# Binding the Strand Edges of a DUF4097 Protein

An exposed β-strand offers backbone hydrogen bonds to a partner, but that partner must also fit its side chains among the greasy and charged groups alongside. This site, on a DUF4097 family beta strand repeat-containing protein from uncultured Acetatifactor sp., presents two such strands.

Target: MVRVFGVEKLGNLTIKTTTGAIEITGTNAANYQLSTMGGNISLRGIASDTGISAETHNGNIDCLCVGDERDYLADYHTQSGYVDVPPMSCYQGKKPLRLRTMTGGISLRFMSQAG

Starting 79-residue minibinder: QNYSRARVLFKYTDGSSISYEARDGKLYRLGADSSSAEEIDPSELDKDGIKKLTSKNNELELSFNSEKFLSVTVVKEKN

Structure prediction before any mutation:
């Protein structure tokens, strides 16, 4: 497992593994490039300025993103798995949101700012 | 164990970079071509703006002061 936590105002965060999970918590980076082959990708309480790319082959992708889903341009795919994401009409933004697996589910949720 | 080690490249805002290898509870600074490694004390991390870089039981934990870094690249479970 690769765990990254509590990172603020980073430019690019790139993580590449062959096996094992990727877990990112409470992190604010401009861009995320996350890849594993066999393992889950879990993004909890993350923010992005320019986009997120998360890919596995055998595993789930669970993303809890801070922000508005309307800011993102979605590109998600699974060959054989569950997809639980906001309605397609919400993906009219400029920030790429690429979530891809082959065998596994994709779950995406957004946290809006509380006033 | 090949799968218990991780390599981390930190690229600083001034264009310089530093690479580490974390394995078996020890920390190494990598040479220019990654063919050599020098075991270092965790206190060296603080000078480089790194709060935590540890690896044990096939788990890598990483935290750092991002104001010094342009990008961070992690490669784990290869070599």

Binder strand 6 pairs with target M1 to F5, and binder strand 7 with target N12 to K16. Each candidate makes substitutions in the template, the best binder so far. All structures and outcomes are computed, and none has been confirmed by experiment.

## Candidate 1

Binder E59 touches target M1 and forms a salt bridge with R3, F69 grazes target L10 and G11, and V74 rests against target V2 and I15. True or false: E59Q/F69L/V74L and the template are predicted to bind about equally?

False; predicted binding is far worse. No reliable complex emerges, so contacts cannot identify the cause.

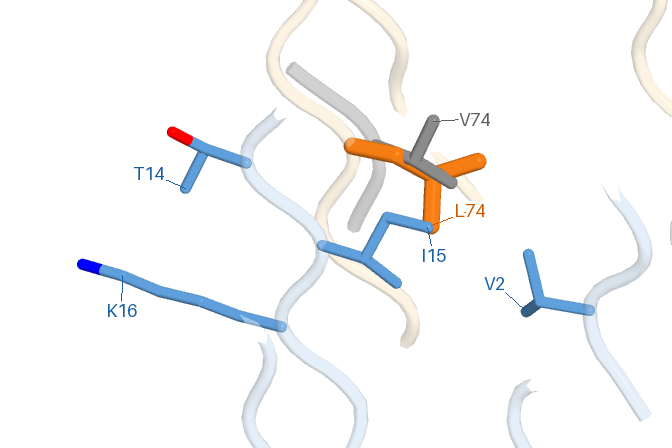
V74L, with the old side chain gray, the new one orange, and target V2, T14, I15 and K16 blue. Here and below, any dashes link polar atoms that lie close in one sampled model; the text counts only contacts that most of the models share.

## Candidate 2

Binder N58, in a loop, shares a backbone hydrogen bond with target M1, while E59 pairs with target R3 and V74 meets V2 and I15. How would you rate N58S/E59D/V74T?

Most likely very harmful, with no dependable pose predicted. Threonine may bring an unwelcome hydroxyl among nonpolar groups, or aspartate may fall short of R3.

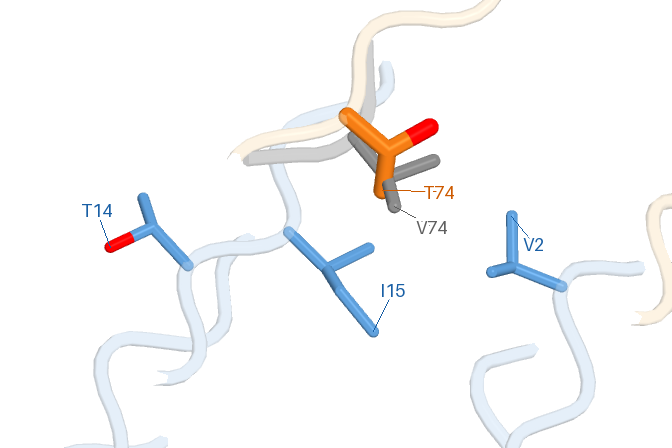
V74T beside target V2, T14 and I15.

## Candidate 3

Binder E61 forms a salt bridge with target R3, and V74 contacts target V2 and I15. How does E61T/V74I change binding?

It severely erodes predicted binding. The binder has no convincing placement, and the effects of losing a charge and adding a carbon cannot be separated.

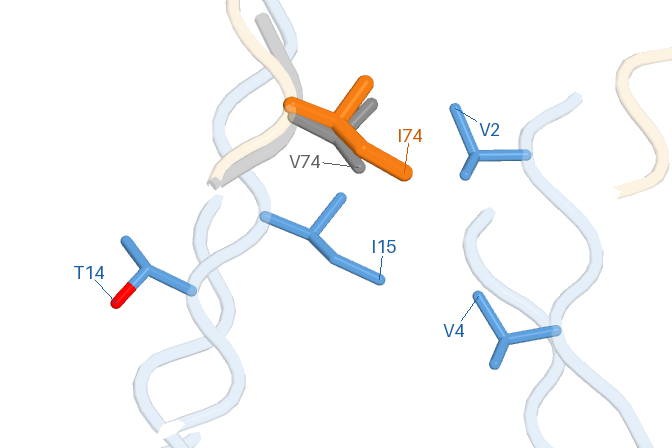
V74I laid onto the template's pose, near target V2, V4, T14 and I15.

## Candidate 4

Binder L60 and V74 both touch target V2, from strands 6 and 7 respectively. Is binding preserved in L60Y/V74F?

No, predicted binding is greatly reduced, and the pose is uncertain. Two aromatic rings may overcrowd the space around V2.

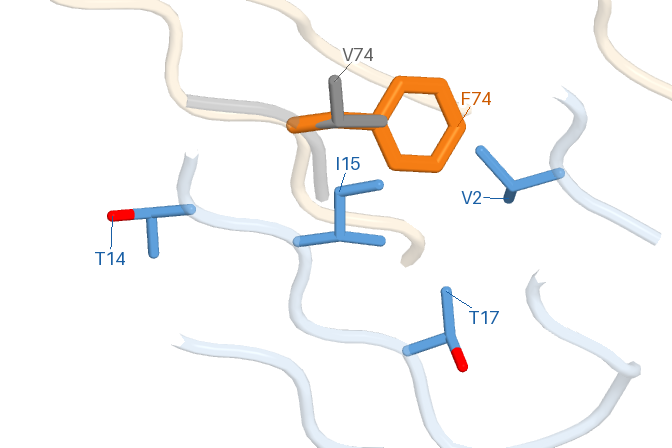
V74F with target V2, T14, I15 and T17.

## Candidate 5

Binder K56 has no steady target contact, E61 pairs with target R3, and K76 lies against target M1 and V2. Is K56E/E61T/K76E predicted to bind more strongly?

Yes, it appears to, and it becomes the template. T61 packs against target F5. E76 keeps the backbone pairing with target K16, touches V2 and T17, and hydrogen-bonds to the M1 backbone. An acid plausibly suits the target chain's amino end better than lysine does, although no substitution is isolated. E61T, shared with candidate 3, is evidently acceptable in this company.

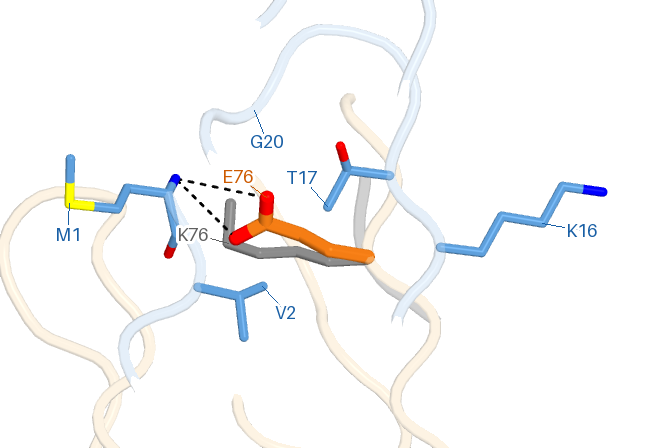
K76E among target M1, V2, K16, T17 and G20.

## Candidate 6

Binder E67 touches target K9, T73 touches target T14, and K78 brushes target T18 and T19. True or false: E67P/T73D/K78P and the template are predicted to bind about equally?

True, and the template stays. P67 retains K9, D73 largely loses T14, and P78 settles against T18. Small gains and losses may cancel.

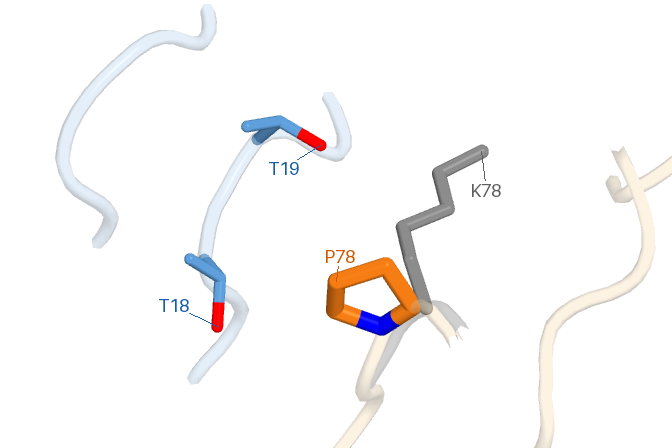
K78P beside target T18 and T19.

## Candidate 7

Along binder strand 7, the L70 backbone pairs with target G11 and N12, V72 contacts target L10 and L13, and V74 contacts target V2 and I15. How would you rate L70Q/V72E/V74M?

Very harmful, by prediction, with no credible complex. Burying glutamate against two leucines is a likely cost, though the other substitutions may contribute.

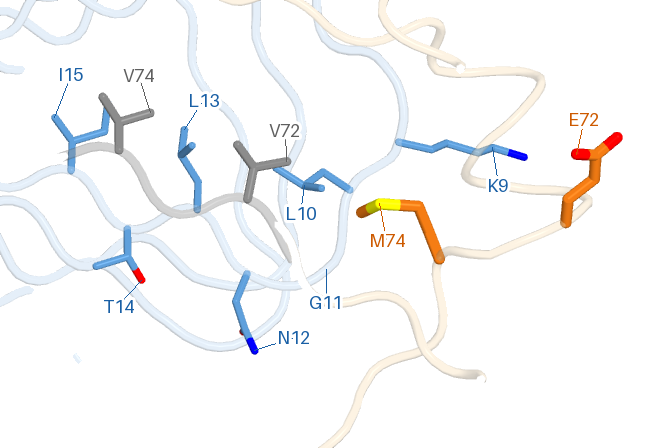
V74M and V72E laid onto the template's pose, along target K9 to I15.

## Candidate 8

Binder F64 lies against target V7 and L10, and V74 against target V2 and I15. What does F64I/V74I do to binding?

It boosts predicted binding, and both substitutions carry forward. I64 touches V7, while I74 keeps valine's partners and backbone bonds. Isoleucine favors strands and may fit more snugly, but no new contact explains the gain. V74I also appears in the far worse candidate 3, so it cannot be assumed to help alone.

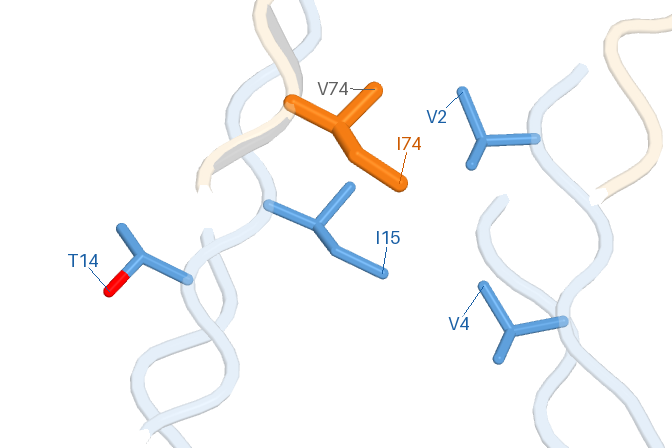
V74I with target V2, V4, T14 and I15.

## Candidate 9

Binder K52 rests on target F5, while V75 and K78 only graze target K16 and T19 respectively. Is binding preserved in K52R/V75L/K78F?

Yes, predicted binding is essentially preserved, and the template is unchanged. R52 keeps F5, L75 reaches K16, and F78 meets T19. These fuller contacts may be too peripheral to matter.

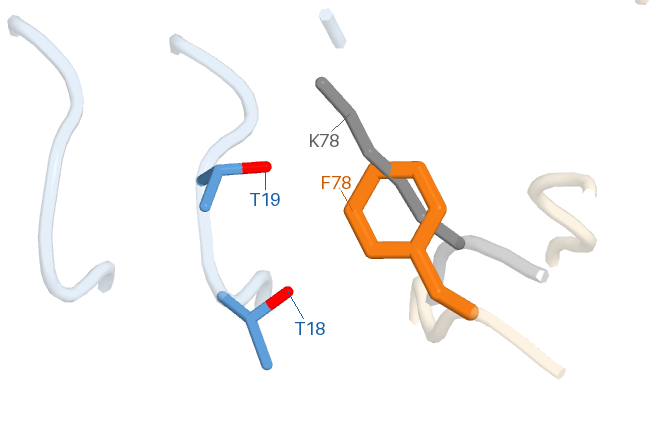
K78F near target T18 and T19.

## Candidate 10

Binder K52 touches target F5, E59 touches target M1, and L62 packs against target V4 while pairing with the R3 and F5 backbone. Is K52H/E59Q/L62E predicted to bind more strongly?

No, it appears to bind far more weakly, without a trustworthy pose. A charge facing nonpolar V4 is a reasonable suspect among the three changes.

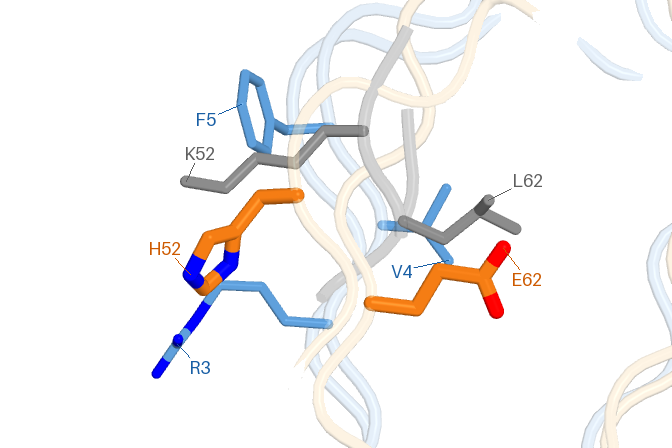
L62E and K52H with target R3, V4 and F5.

## Candidate 11

Binder L9, on strand 1, has no steady target contact, V75 skims target K16, and E76 engages target M1, V2, K16 and T17. True or false: L9E/V75E/E76A and the template are predicted to bind about equally?

False; predicted binding is much worse, and the placement is unreliable. Alanine cannot make glutamate's hydrogen bond to M1, and L9E might disturb the binder's own fold.

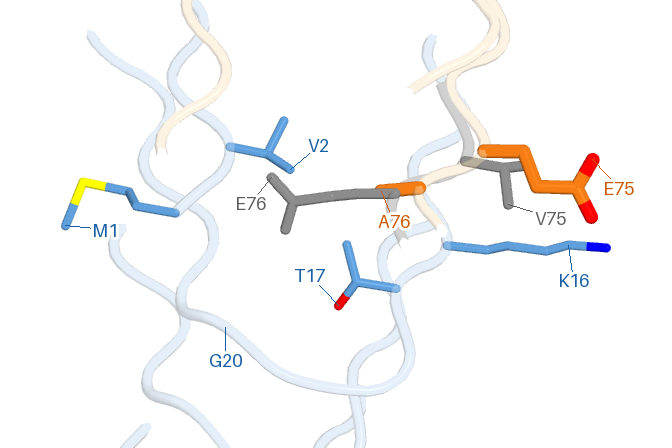
E76A and V75E near target M1, V2, K16, T17 and G20.

## Candidate 12

Binder T61 contacts target F5, L70 pairs through its backbone with target G11 and N12, and K78 brushes target T19. How would you rate T61D/L70F/K78P?

Most likely neutral for predicted binding, so the template stands. D61 only grazes R3 and F5, P78 meets target T18, and I64 gains target L10. F70 keeps the backbone bonds, which presumably depend little on this side chain.

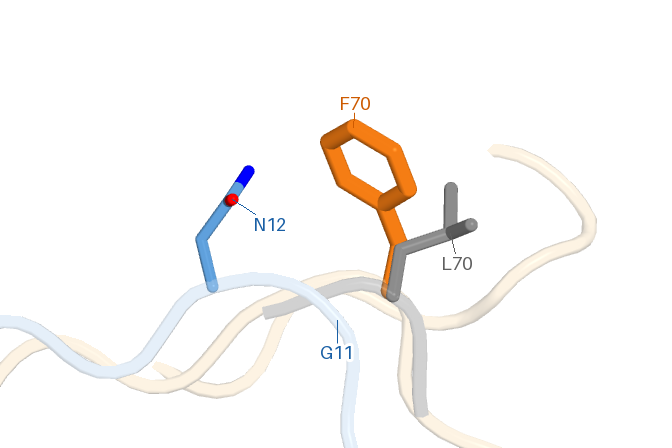
L70F beside target G11 and N12.

## Candidate 13

Binder I64 touches target V7, S66 touches target K9, and I74 sits against target V2 and I15. How does I64V/S66A/I74R change binding?

It sharply erodes predicted binding, leaving no well-defined complex. Long, charged arginine probably suits the nonpolar patch poorly, though the two trimmed side chains could also matter.

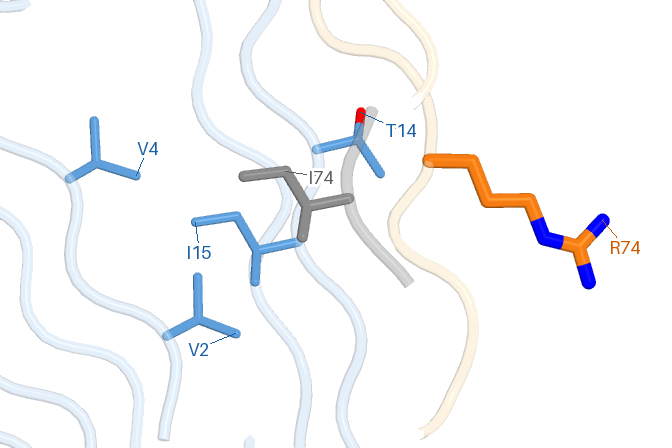
I74R laid onto the template's pose, with target V2, V4, T14 and I15.

## Candidate 14

Binder V72 nestles against target L10 and L13, and T73 against target T14. Does binding survive V72W/T73S?

No, predicted binding falls steeply, and the pose is unresolved. Tryptophan may be too large for valine's space, while serine favors strands less than threonine does.

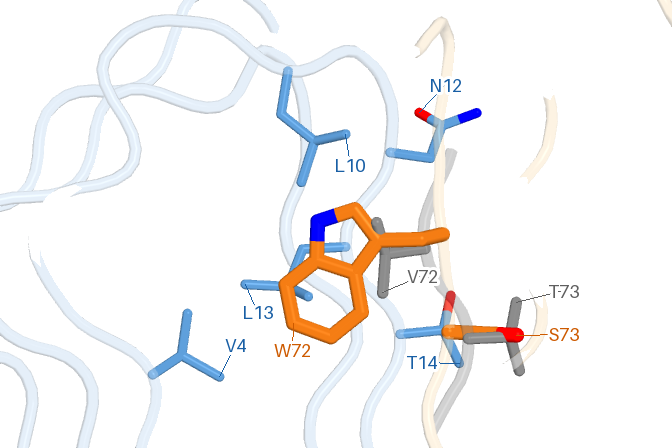
V72W and T73S laid onto the template's pose, near target V4, L10, N12, L13 and T14.

## Candidate 15

Binder E67 and V75 lightly touch target K9 and K16 respectively, while V72 contacts target L10 and L13. Is E67Q/V72H/V75T predicted to bind more strongly?

No, it appears far weaker, with no reliable arrangement. A polar ring against the leucines is the likeliest problem, consistent with candidates 7 and 14, although none changes V72 alone.

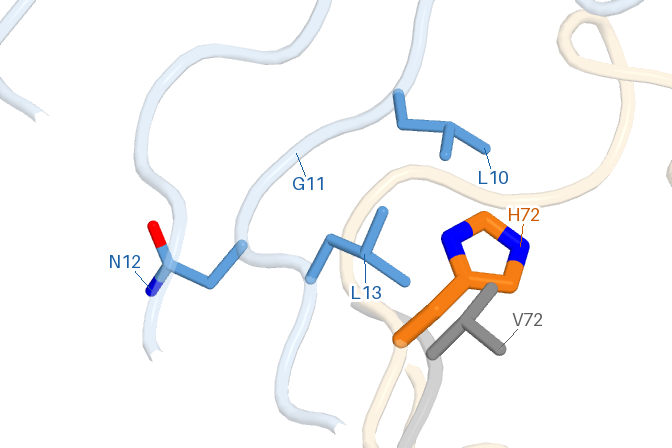
V72H with target L10, G11, N12 and L13.

## Candidate 16

Binder L62 packs against target V4, and V75 grazes target K16. True or false: L62I/V75E and the template are predicted to bind about equally?

False; predicted binding is worse. I62 keeps the backbone bonds to target R3 and F5 but loses V4, while E75 forms no salt bridge with K16. Branching closer to the backbone may deprive position 62 of leucine's reach.

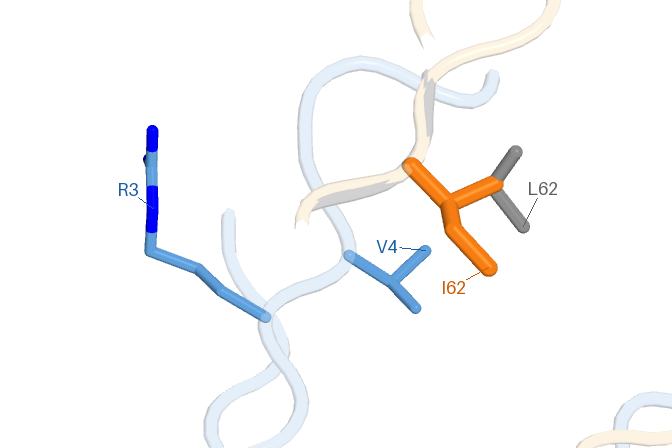
L62I beside target R3 and V4.

## Candidate 17

Binder I64 contacts target V7, and V72 contacts target L10 and L13. How would you rate I64F/V72I?

Very harmful, according to the prediction. F64 touches V7 and L10, I72 keeps valine's contacts, and binder E76 loses its packing against target M1. These modest shifts do not explain so large a drop; crowding around L10 is one possibility.

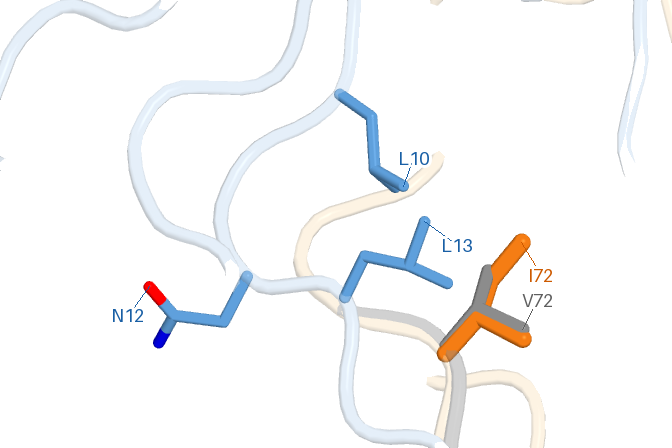
V72I near target L10, N12 and L13.

## Candidate 18

Binder L60 rests on target V2 and pairs with the M1 and R3 backbone, while E67 skims target K9. What does L60N/E67D do to binding?

It greatly erodes predicted binding. N60 retains the backbone bonds but loses V2, and D67 still only skims K9. The lost nonpolar contact is the likelier cause, suggesting that strand pairing alone is insufficient.

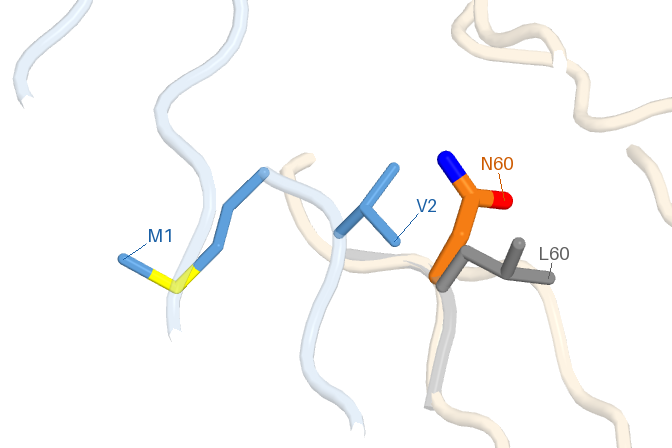
L60N with target M1 and V2.

## Candidate 19

In the binder loop, E67 grazes target K9 and K68 has no steady target contact; on strand 7, K78 brushes target T19. Is binding preserved in E67D/K68Q/K78L?

Predicted binding is preserved and improved, making this the template. D67 now packs against K9, I64 gains target L10, and L78 still hardly reaches T19. Removing lysines may help the loop settle near positively charged K9, though the credit cannot be divided. The presence of E67D here strengthens the case against L60N in candidate 18.

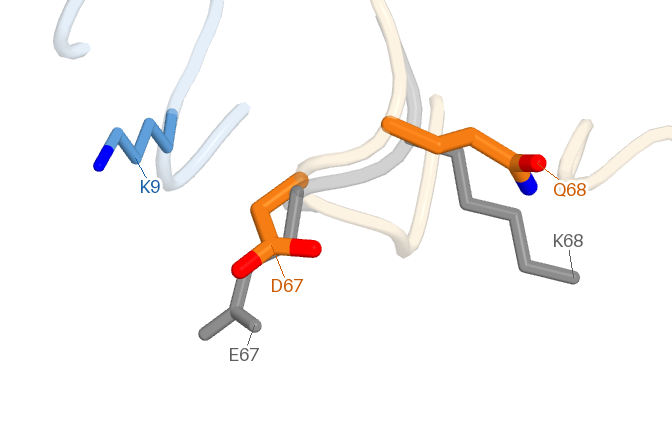
E67D and K68Q beside target K9.

## What this target wants

Candidate 19 is the best design overall, and is predicted to bind far better than the starting binder. It carries K56E/E61T/F64I/E67D/K68Q/V74I/K76E/K78L.

Final sequence: QNYSRARVLFKYTDGSSISYEARDGKLYRLGADSSSAEEIDPSELDKDGIKKLTSENNELTLSINSDQFLSVTIVEELN

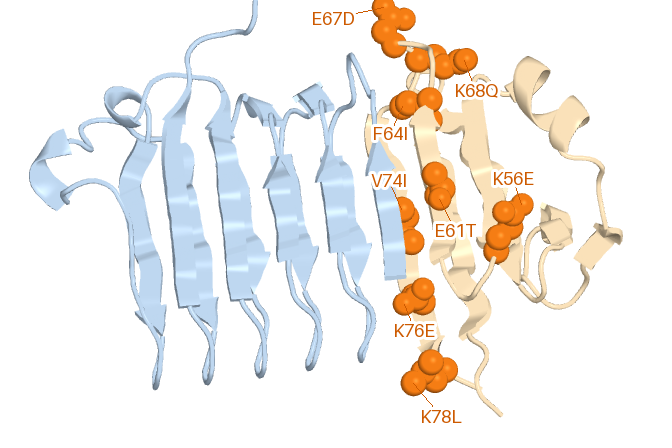
The final complex, with the target pale blue, the binder pale orange, and side chains that differ from the start as orange spheres.

The predictions favor two binder strands that pair with the target backbone and carry closely fitted aliphatic side chains. On strand 6, these are leucine at 60 for target V2, leucine at 62 for target V4, and isoleucine at 64 for target V7 and L10. On strand 7, they are valine at 72 for target L10 and L13, and isoleucine at 74, favored together with I64, for target V2 and I15.

Around this core, the favored combinations place glutamate at binder position 76 near target M1, threonine at 61 against target F5, and an acidic loop near target K9. Binder position 78 accepts varied side chains.

The predictions disfavor combinations that put polar or charged groups at binder positions 60, 62, 72 or 74, or aromatic rings at 60, 72 or 74. Even isoleucine at 62 or 72 appears only in candidates predicted to bind worse, so shape seems to matter along with hydrophobicity.